The target is a bacterial DUF433 domain-containing protein.

Target sequence: MDFQGRITINPSVRFGKPCVRGTRLTVGDVLGFLASGMGEAELLEDFPQLSHDDVLACLAYAADRERLLLSLTTAA

Starting nanobody, numbered sequentially along the chain: QVQLVESGGGLVQAGGSLRLSCAASGFTNDYYLVAWFRRAPGKEREFVAAIILRDGFTFYTDSVKGRFTISRDHAKNTVSLQMNSLRPEDTAVYYCAADDLKAKTPEEDYYWGQGTRVTVSA

Here is the predicted structure of the unmutated complex.
Amino acid sequence: MDFQGRITINPSVRFGKPCVRGTRLTVGDVLGFLASGMGEAELLEDFPQLSHDDVLACLAYAADRERLLLSLTTAA
Amino acid sequence: QVQLVESGGGLVQAGGSLRLSCAASGFTNDYYLVAWFRRAPGKEREFVAAIILRDGFTFYTDSVKGRFTISRDHAKNTVSLQMNSLRPEDTAVYYCAADDLKAKTPEEDYYWGQGTRVTVSA
């Protein structure tokens, strides 16, 4: 999945966290809301500037990080 | 209209504790972030801690992790910052801020409180 062009990093927005372009929502916010039990339909209704493709971009961004990053807990 | 009122600042010895409170009103949706920033004399505001009200997620700047805890009291619509193991370097005016994740554009500023002064003596 291709998230390029949909996820931006700006030091002055959300403490430099990766956000959906044109919004103040981080990748972590989008995925965190879904993980808390919010449906995608509810999310898109509450944030009309988001699209399904933006949600997929957040998932792709997170999947890339998880796949490339060894577990931080391996030392514990 | 969003209004934020800080309280709980004061003078405390190094190693001591203070609890700051931010009374919030005027929120128009469920997607606010509430944060604490601080400004030491002659310095720029710096981020301290934040809570996302929808899901309760919290995050902190590295220098306060393990010492400061941000929390929300749903019944009183307040956000608190428990500051333990205080150091002289924590001396600053502490500001409550709110971000409307639903309605604000990336270029808009936070809503800001007036600030509460914290002084940590050696």

All structures and outcomes here are computed predictions, and none has been tested by experiment.

The first candidate carries Y31W in CDR1, where the binder's tyrosine rests against target F33, M38, D46 and F47 and hydrogen bonds to D46. With Y31W, the binder is predicted to hold the target far less firmly. No reliable bound arrangement emerges, so there are no new contacts to inspect. The bulkier indole may fit poorly, and it lacks the tyrosine hydroxyl. The starting design remains the parent, the best design so far, on which each candidate is built and against which it is judged.

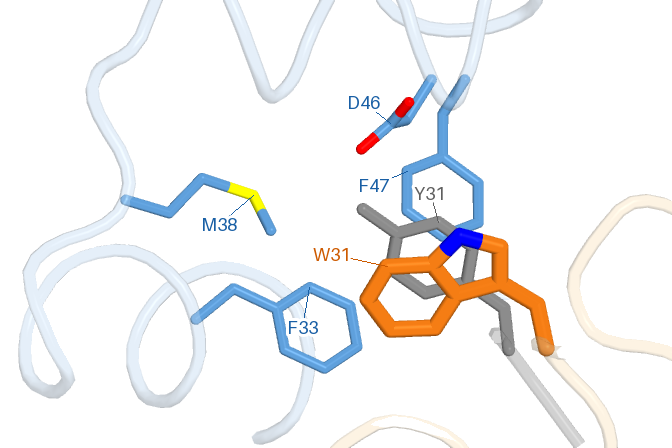
Y31W beside target F33, M38, D46 and F47, with the old side chain gray, the new one orange and target residues blue. Here and below, any dashes link polar atoms that lie close in one sampled model; the description keeps to bonds found in a majority of the models.

P106G replaces a CDR3 proline that touches target V13, G22 and T23 and makes a backbone hydrogen bond to R24. Introducing P106G leaves predicted affinity about unchanged. The glycine only grazes V13, and binder E108 loses its backbone hydrogen bond to target R24. These contacts seem dispensable in this setting, but their removal brings no benefit, and the parent keeps its proline.

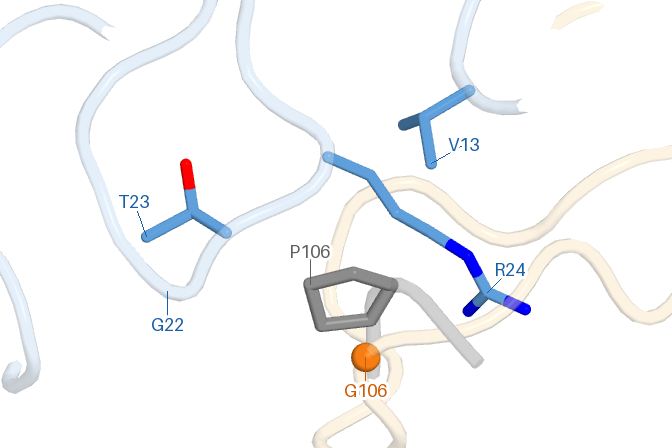
P106G with target V13, G22, T23 and R24.

D99R reverses the charge of a CDR3 aspartate that lies against target R24 and forms a salt bridge with it. In predicted binding, the D99R variant is impaired. The binder docks differently, with its R99 hydrogen bonding to target S71. A likely reason is that a positive side chain beside target R24 disfavors the original arrangement. The replacement is dropped.

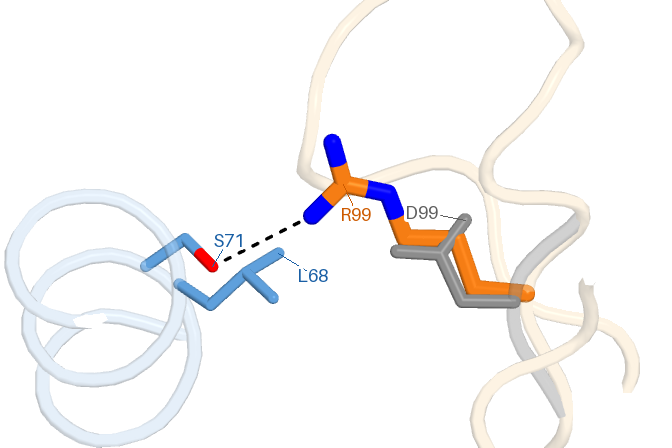
D99R near target L68 and S71, with the old binder superimposed on the new pose.

Also in CDR3, L101Y replaces a leucine that contacts target R14. For L101Y, computed binding is much lower. The candidate has no dependable docked structure, which leaves the cause uncertain, though the longer, rigid ring may not fit where leucine does. The parent is unchanged.

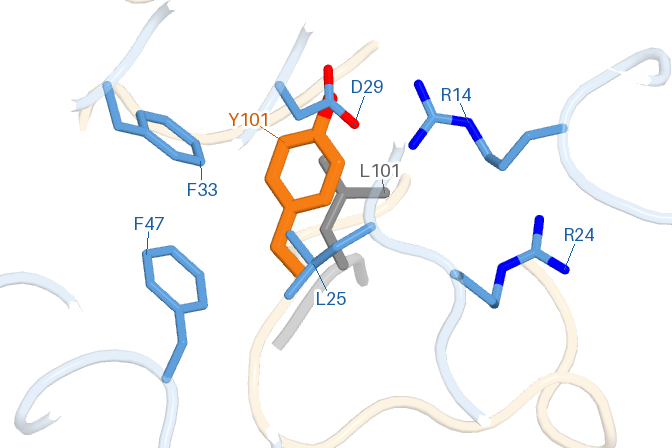
L101Y amid target R14, R24, L25, D29, F33 and F47.

A103E puts an acid at a CDR3 position whose alanine has no consistent contact with the target. With A103E, the binder is expected to hold the target more firmly. The glutamate makes no consistent contact either, but the interface shifts. Binder A50 now meets target F15, binder K104 meets target R24, and binder Y110 hydrogen bonds to the backbone of target R14, while binder F59 and P106 lose target F15 and V13, respectively. The benefit looks indirect, perhaps through loop shape or added negative charge near the target's arginines. This candidate becomes the parent.

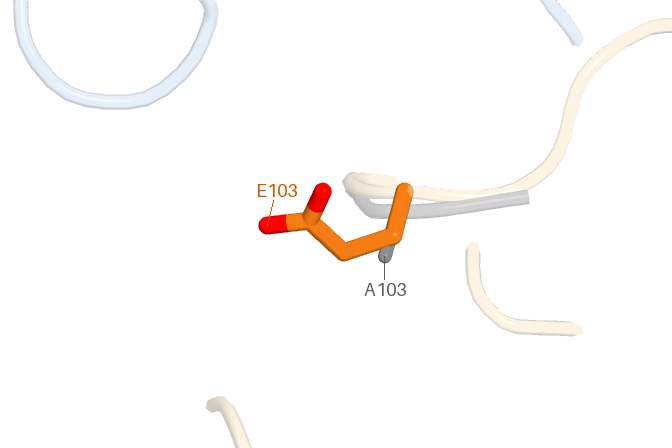
A103E, with no target residue close enough to be drawn.

Y31T returns to the CDR1 tyrosine that contacts target F33, M38, D46 and F47. Introducing Y31T sharply decreases predicted affinity. Threonine reaches only target F47, and the hydrogen bond to D46 is gone. Binder R54 gains a salt bridge to target D46, and binder L101 a backbone hydrogen bond to target Q49, but these apparently cannot substitute for a ring that spans the patch. The parent keeps Y31.

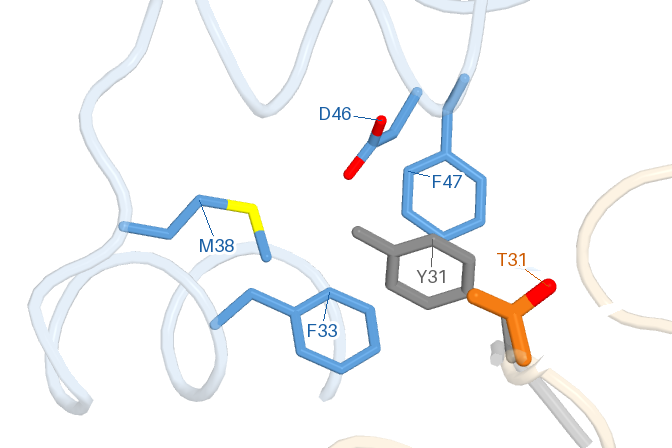
Y31T with target F33, M38, D46 and F47.

The next candidate pairs D55N in CDR2 with D99I in CDR3. In the parent, D55 just brushes target G32 and F33, and D99 holds its salt bridge with target R24. Binding-wise, the double variant is predicted to be impaired. N55 settles against target F33 and I99 against R24. Binder D100 and E103 also engage R24, and binder F57 reaches target G32, but binder L33 and A50 leave target F15 and binder F59 leaves target K17. Those losses may outweigh the gains, although neither replacement can be blamed alone. Neither is kept.

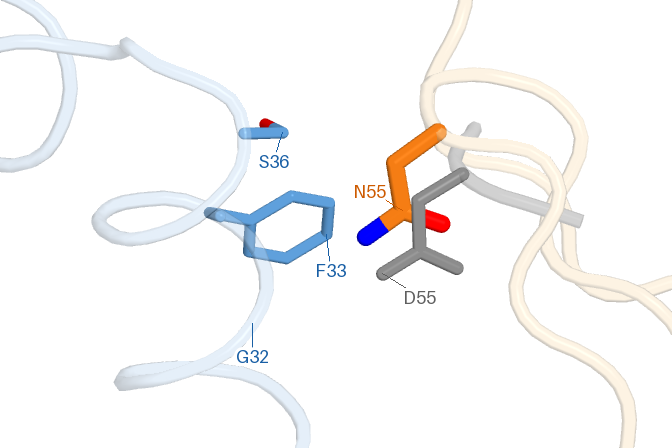
D55N beside target G32, F33 and S36.

Y31F and A35D come together in CDR1, one removing the hydroxyl that bonds to target D46, the other replacing an alanine at the edge of target F15. For this pair, modelled binding is much lower. F31 still contacts target F33, D46 and F47 but loses M38 and the hydrogen bond, and D35 finds no lasting partner. Binder D55 and F57 gain contacts with target S36 and G32, while binder L33, F47 and A50 all lose target F15. The missing hydroxyl, a charge beside a hydrophobic ring, or both could be responsible. The parent stands.

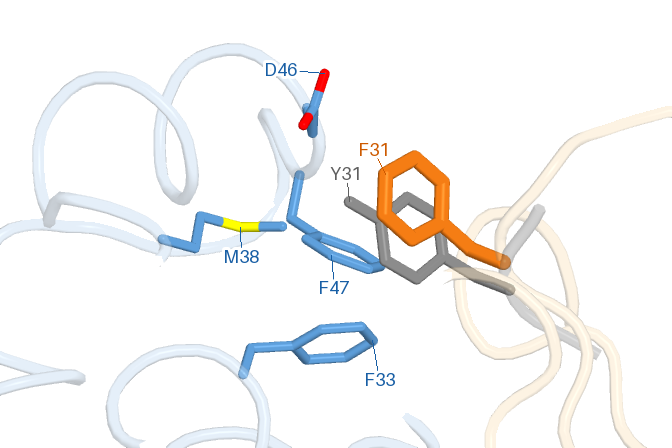
Y31F with target F33, M38, D46 and F47.

D99L exchanges the CDR3 aspartate paired with target R24 for a nonpolar side chain of similar shape. With D99L, the binder is predicted to hold the target more firmly. Leucine lies against R24 without the salt bridge, and that arginine gains a backbone hydrogen bond from binder D100 and contact with binder E103. Binder F59 returns to target F15 as binder L33 and A50 leave it, and binder L101 loses target R14. Arginine has a long aliphatic stem, and covering it while the loop supplies polar partners may be worth more than the original charge pair. D99L joins A103E in the parent.

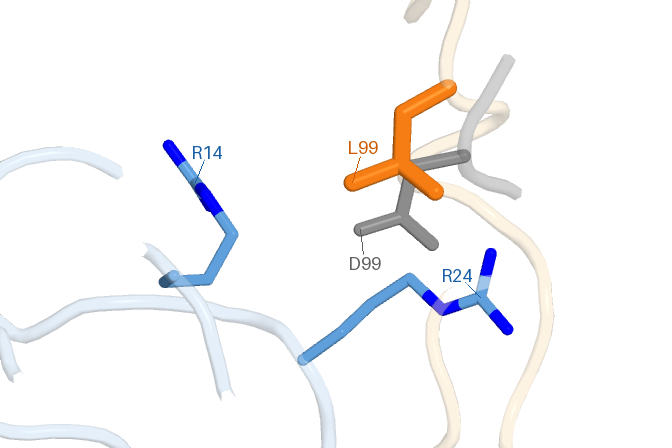
D99L with target R14 and R24.

Y110L replaces a CDR3 tyrosine that only skims target F15 in this parent. Introducing Y110L decreases computed affinity. The leucine has no regular contact with the target, and binder F59 slips off F15. The tyrosine may help organize the surface around F15 despite touching it so lightly, and it stays.

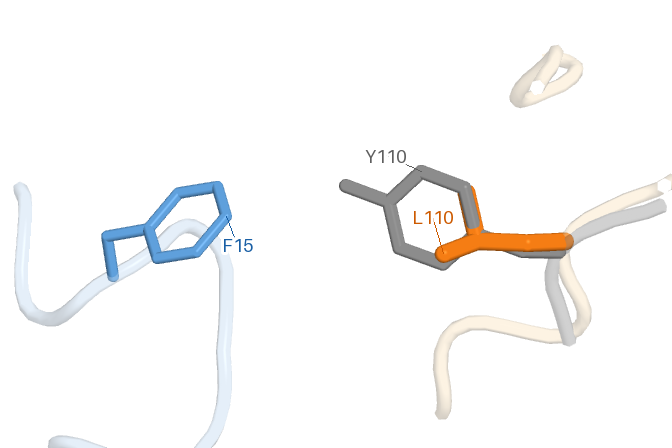
Y110L near target F15.

L99W and K104N alter two CDR3 residues that rest on target R24 and Q49, respectively. In predicted binding, this variant is severely impaired. W99 touches both target R14 and R24, and N104 adds a hydrogen bond to Q49, but binder F59, P106 and E108 lose their respective packing with target F15, G22 and R14. Tryptophan's bulk may displace neighboring contacts, though its effect cannot be separated from the loss of the lysine. Both replacements are set aside.

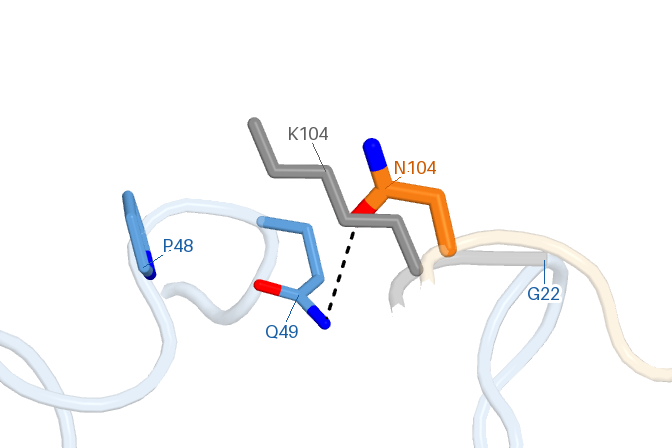
K104N with target G22, P48 and Q49.

K102R replaces a CDR3 lysine that hydrogen bonds to the backbone of target D46 and lies along target F47. For K102R, predicted binding is about steady. Arginine preserves both interactions, also packs against D46, and shows a backbone hydrogen bond to target Q49. Either long, basic side chain seems able to do the job, and the parent retains lysine.

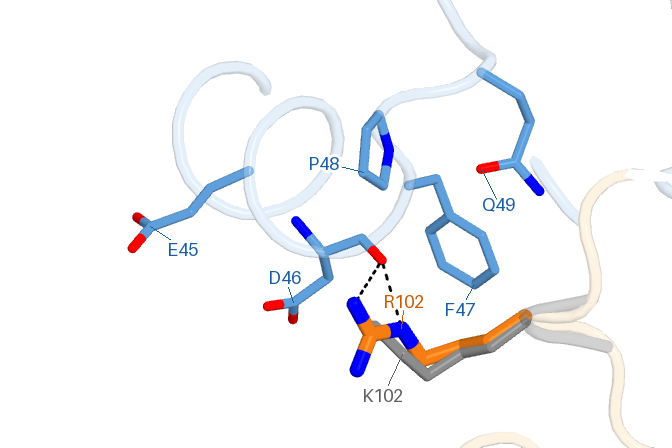
K102R alongside target E45, D46, F47, P48 and Q49.

E103S and E108Y remove two CDR3 acids. Binder E103 contacts target R24, while E108 contacts target V13 and R14 and hydrogen bonds to the R14 backbone. With both replacements, the binder is expected to hold the target far less firmly. S103 still touches R24, whereas Y108 lies against V13 and R24 and bonds to the backbone of target T23. Binder L101 gains target L25, but binder P106 loses target V13 and G22. Reduced negative charge near the arginines and crowding by the new ring are both plausible causes. The parent keeps both glutamates.

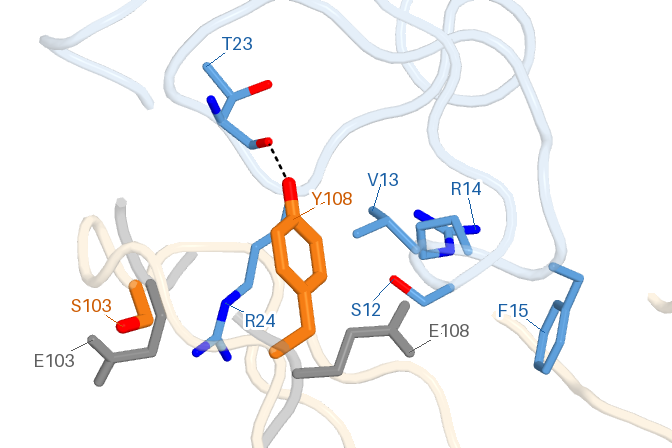
E108Y and E103S with target S12, V13, R14, F15, T23 and R24.

D55Y puts an aromatic ring in CDR2, where the parent's aspartate now rests on target F33. Introducing D55Y greatly decreases modelled affinity. The tyrosine covers target F33, S36 and M38, and binder E103 gains a backbone hydrogen bond to target Q49. However, binder R54 loses M38, and binder F59 loses target F15 and K17. The ring appears to win its contacts at its neighbors' expense, and it is not carried forward.

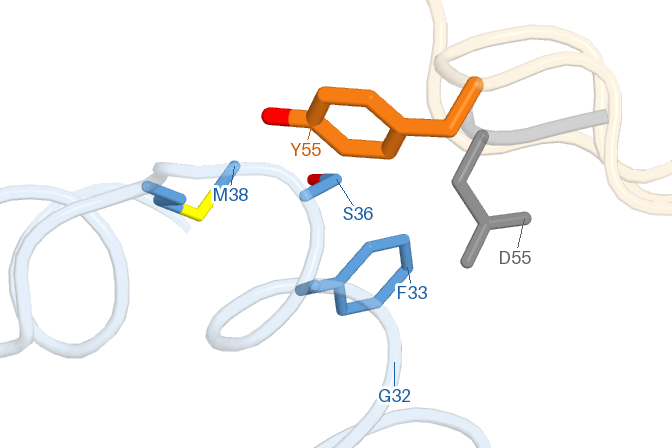
D55Y beside target G32, F33, S36 and M38.

E107F replaces a CDR3 glutamate whose contact with the target is a backbone hydrogen bond to R24. Binding-wise, the E107F variant is predicted to be impaired. That bond survives and binder T105 gains a hydrogen bond to R24, so the contacts do not explain the result. Trading a charge for a hydrophobic ring with no target surface to cover may be the cost. E107 stays.

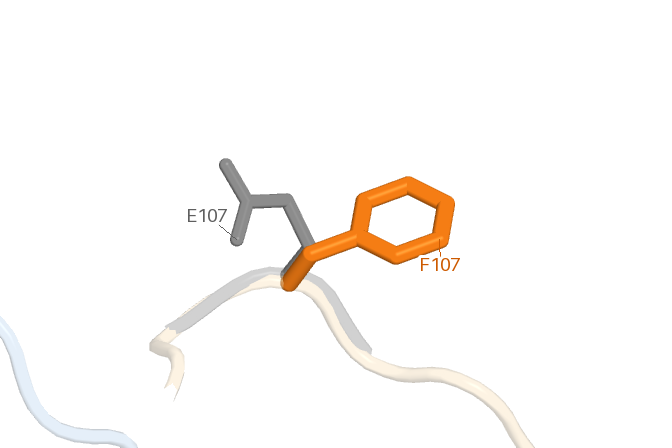
E107F, with no target residue near enough to be shown.

Next along CDR3, E108L replaces the glutamate that touches target V13 and R14 and bonds to the R14 backbone. For E108L, computed binding is lower. Leucine keeps both packing contacts but cannot make the side-chain hydrogen bond, and a new bond from binder T105 to target R24 does not appear to compensate. The carboxylate probably matters here, and the parent retains it.

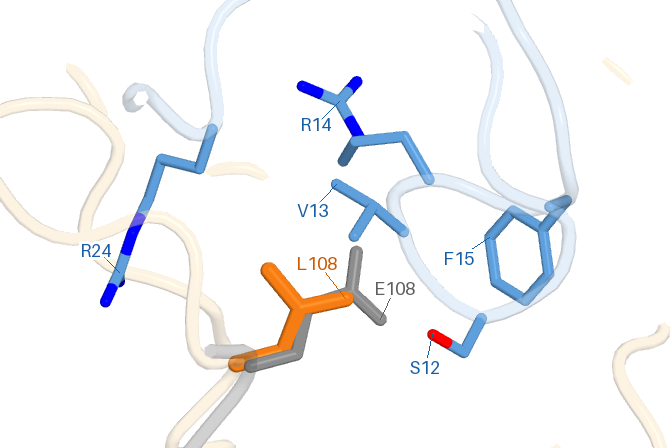
E108L with target S12, V13, R14, F15 and R24.

L33Q in CDR1 is combined with R54Y in CDR2. The parent's L33 scarcely reaches target R14, and its R54 lies across target F33 and M38. With L33Q and R54Y, the binder is predicted to hold the target more firmly. Binder Q33 hydrogen bonds to R14, and Y54 takes over the contacts with target F33 and M38. Binder L101 regains R14, while binder D55 and E108 stop packing against target F33 and R14, respectively. An amide plausibly suits the arginine, and an aromatic ring the hydrophobic patch, but the credit belongs to the pair. Both enter the parent.

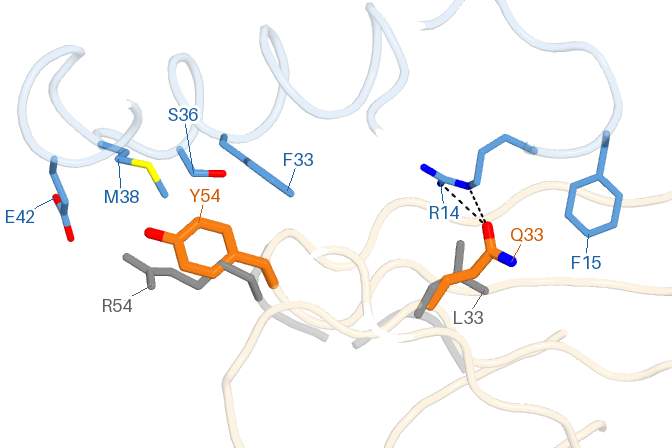
R54Y and L33Q with target R14, F15, F33, S36, M38 and E42.

P106Q revisits the CDR3 proline that sits against target V13, G22 and T23. Introducing P106Q decreases predicted affinity. Glutamine keeps all three contacts and adds a hydrogen bond to the T23 backbone, but binder L101 loses target R14. Since glycine is tolerated in an earlier parent, the longer side chain is a likelier cause than the loss of proline's rigidity. The parent is unchanged.

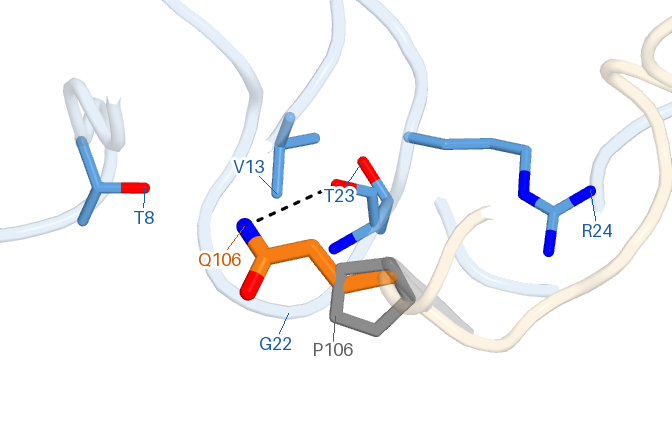
P106Q with target T8, V13, G22, T23 and R24.

K104L replaces the CDR3 lysine that leans on target Q49. In modelled binding, the K104L variant is impaired. Leucine still touches Q49, but binder K102 loses its backbone hydrogen bond to that residue. A branched, nonpolar side chain may seat this stretch of loop less well, and the lysine stays.

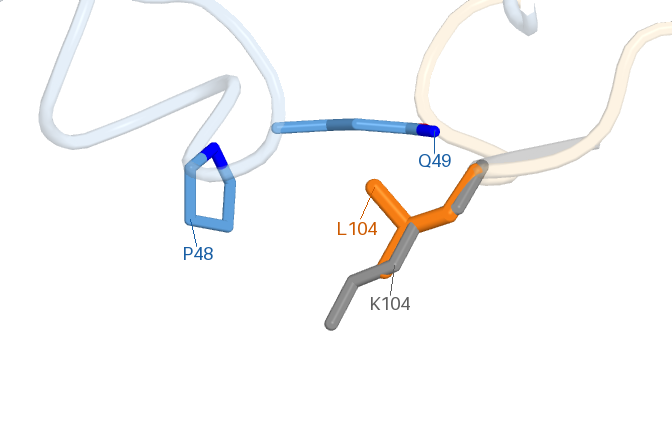
K104L beside target P48 and Q49.

The best design overall carries L33Q, R54Y, D99L and A103E. It is predicted to bind far better than the starting nanobody, and its interface is modelled with confidence.

Final sequence: QVQLVESGGGLVQAGGSLRLSCAASGFTNDYYQVAWFRRAPGKEREFVAAIILYDGFTFYTDSVKGRFTISRDHAKNTVSLQMNSLRPEDTAVYYCAALDLKEKTPEEDYYWGQGTRVTVSA

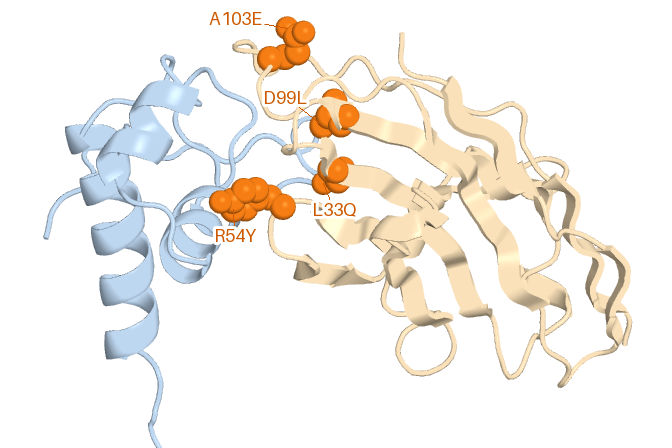
The whole final complex, with the target pale blue, the binder pale orange and the side chains that differ from the start as orange spheres.

The predictions favor a binder that covers the target's hydrophobic patches and wraps CDR3 around target R24. The patch of target F33, M38 and F47 is best served by tyrosine at binder position 31, which also bonds to target D46, with binder I52 and Y54 alongside. Y54 is supported only together with binder Q33, a polar partner for target R14. Target F15 is covered by the binder's aromatic F37, F47 and F59.

Around target R24, the favored binder has leucine at 99, glutamate at 103, backbone hydrogen bonds from D100, T105 and E107, and a salt bridge from D109. It keeps L101 and the carboxylate of E108 for target R14, and lysine or arginine at 102 and lysine at 104 for the target stretch from D46 to Q49. A compact residue suits binder position 106, and E107 and Y110 are worth retaining despite their sparse side-chain contacts.

The predictions argue against positive charge at binder position 99, new aromatic rings at 55, 101 or 107, and replacing Y31. Extra contacts at one position are a poor guide on their own, since several candidates gain them while losing contacts elsewhere, often at target F15, and are predicted to bind less well.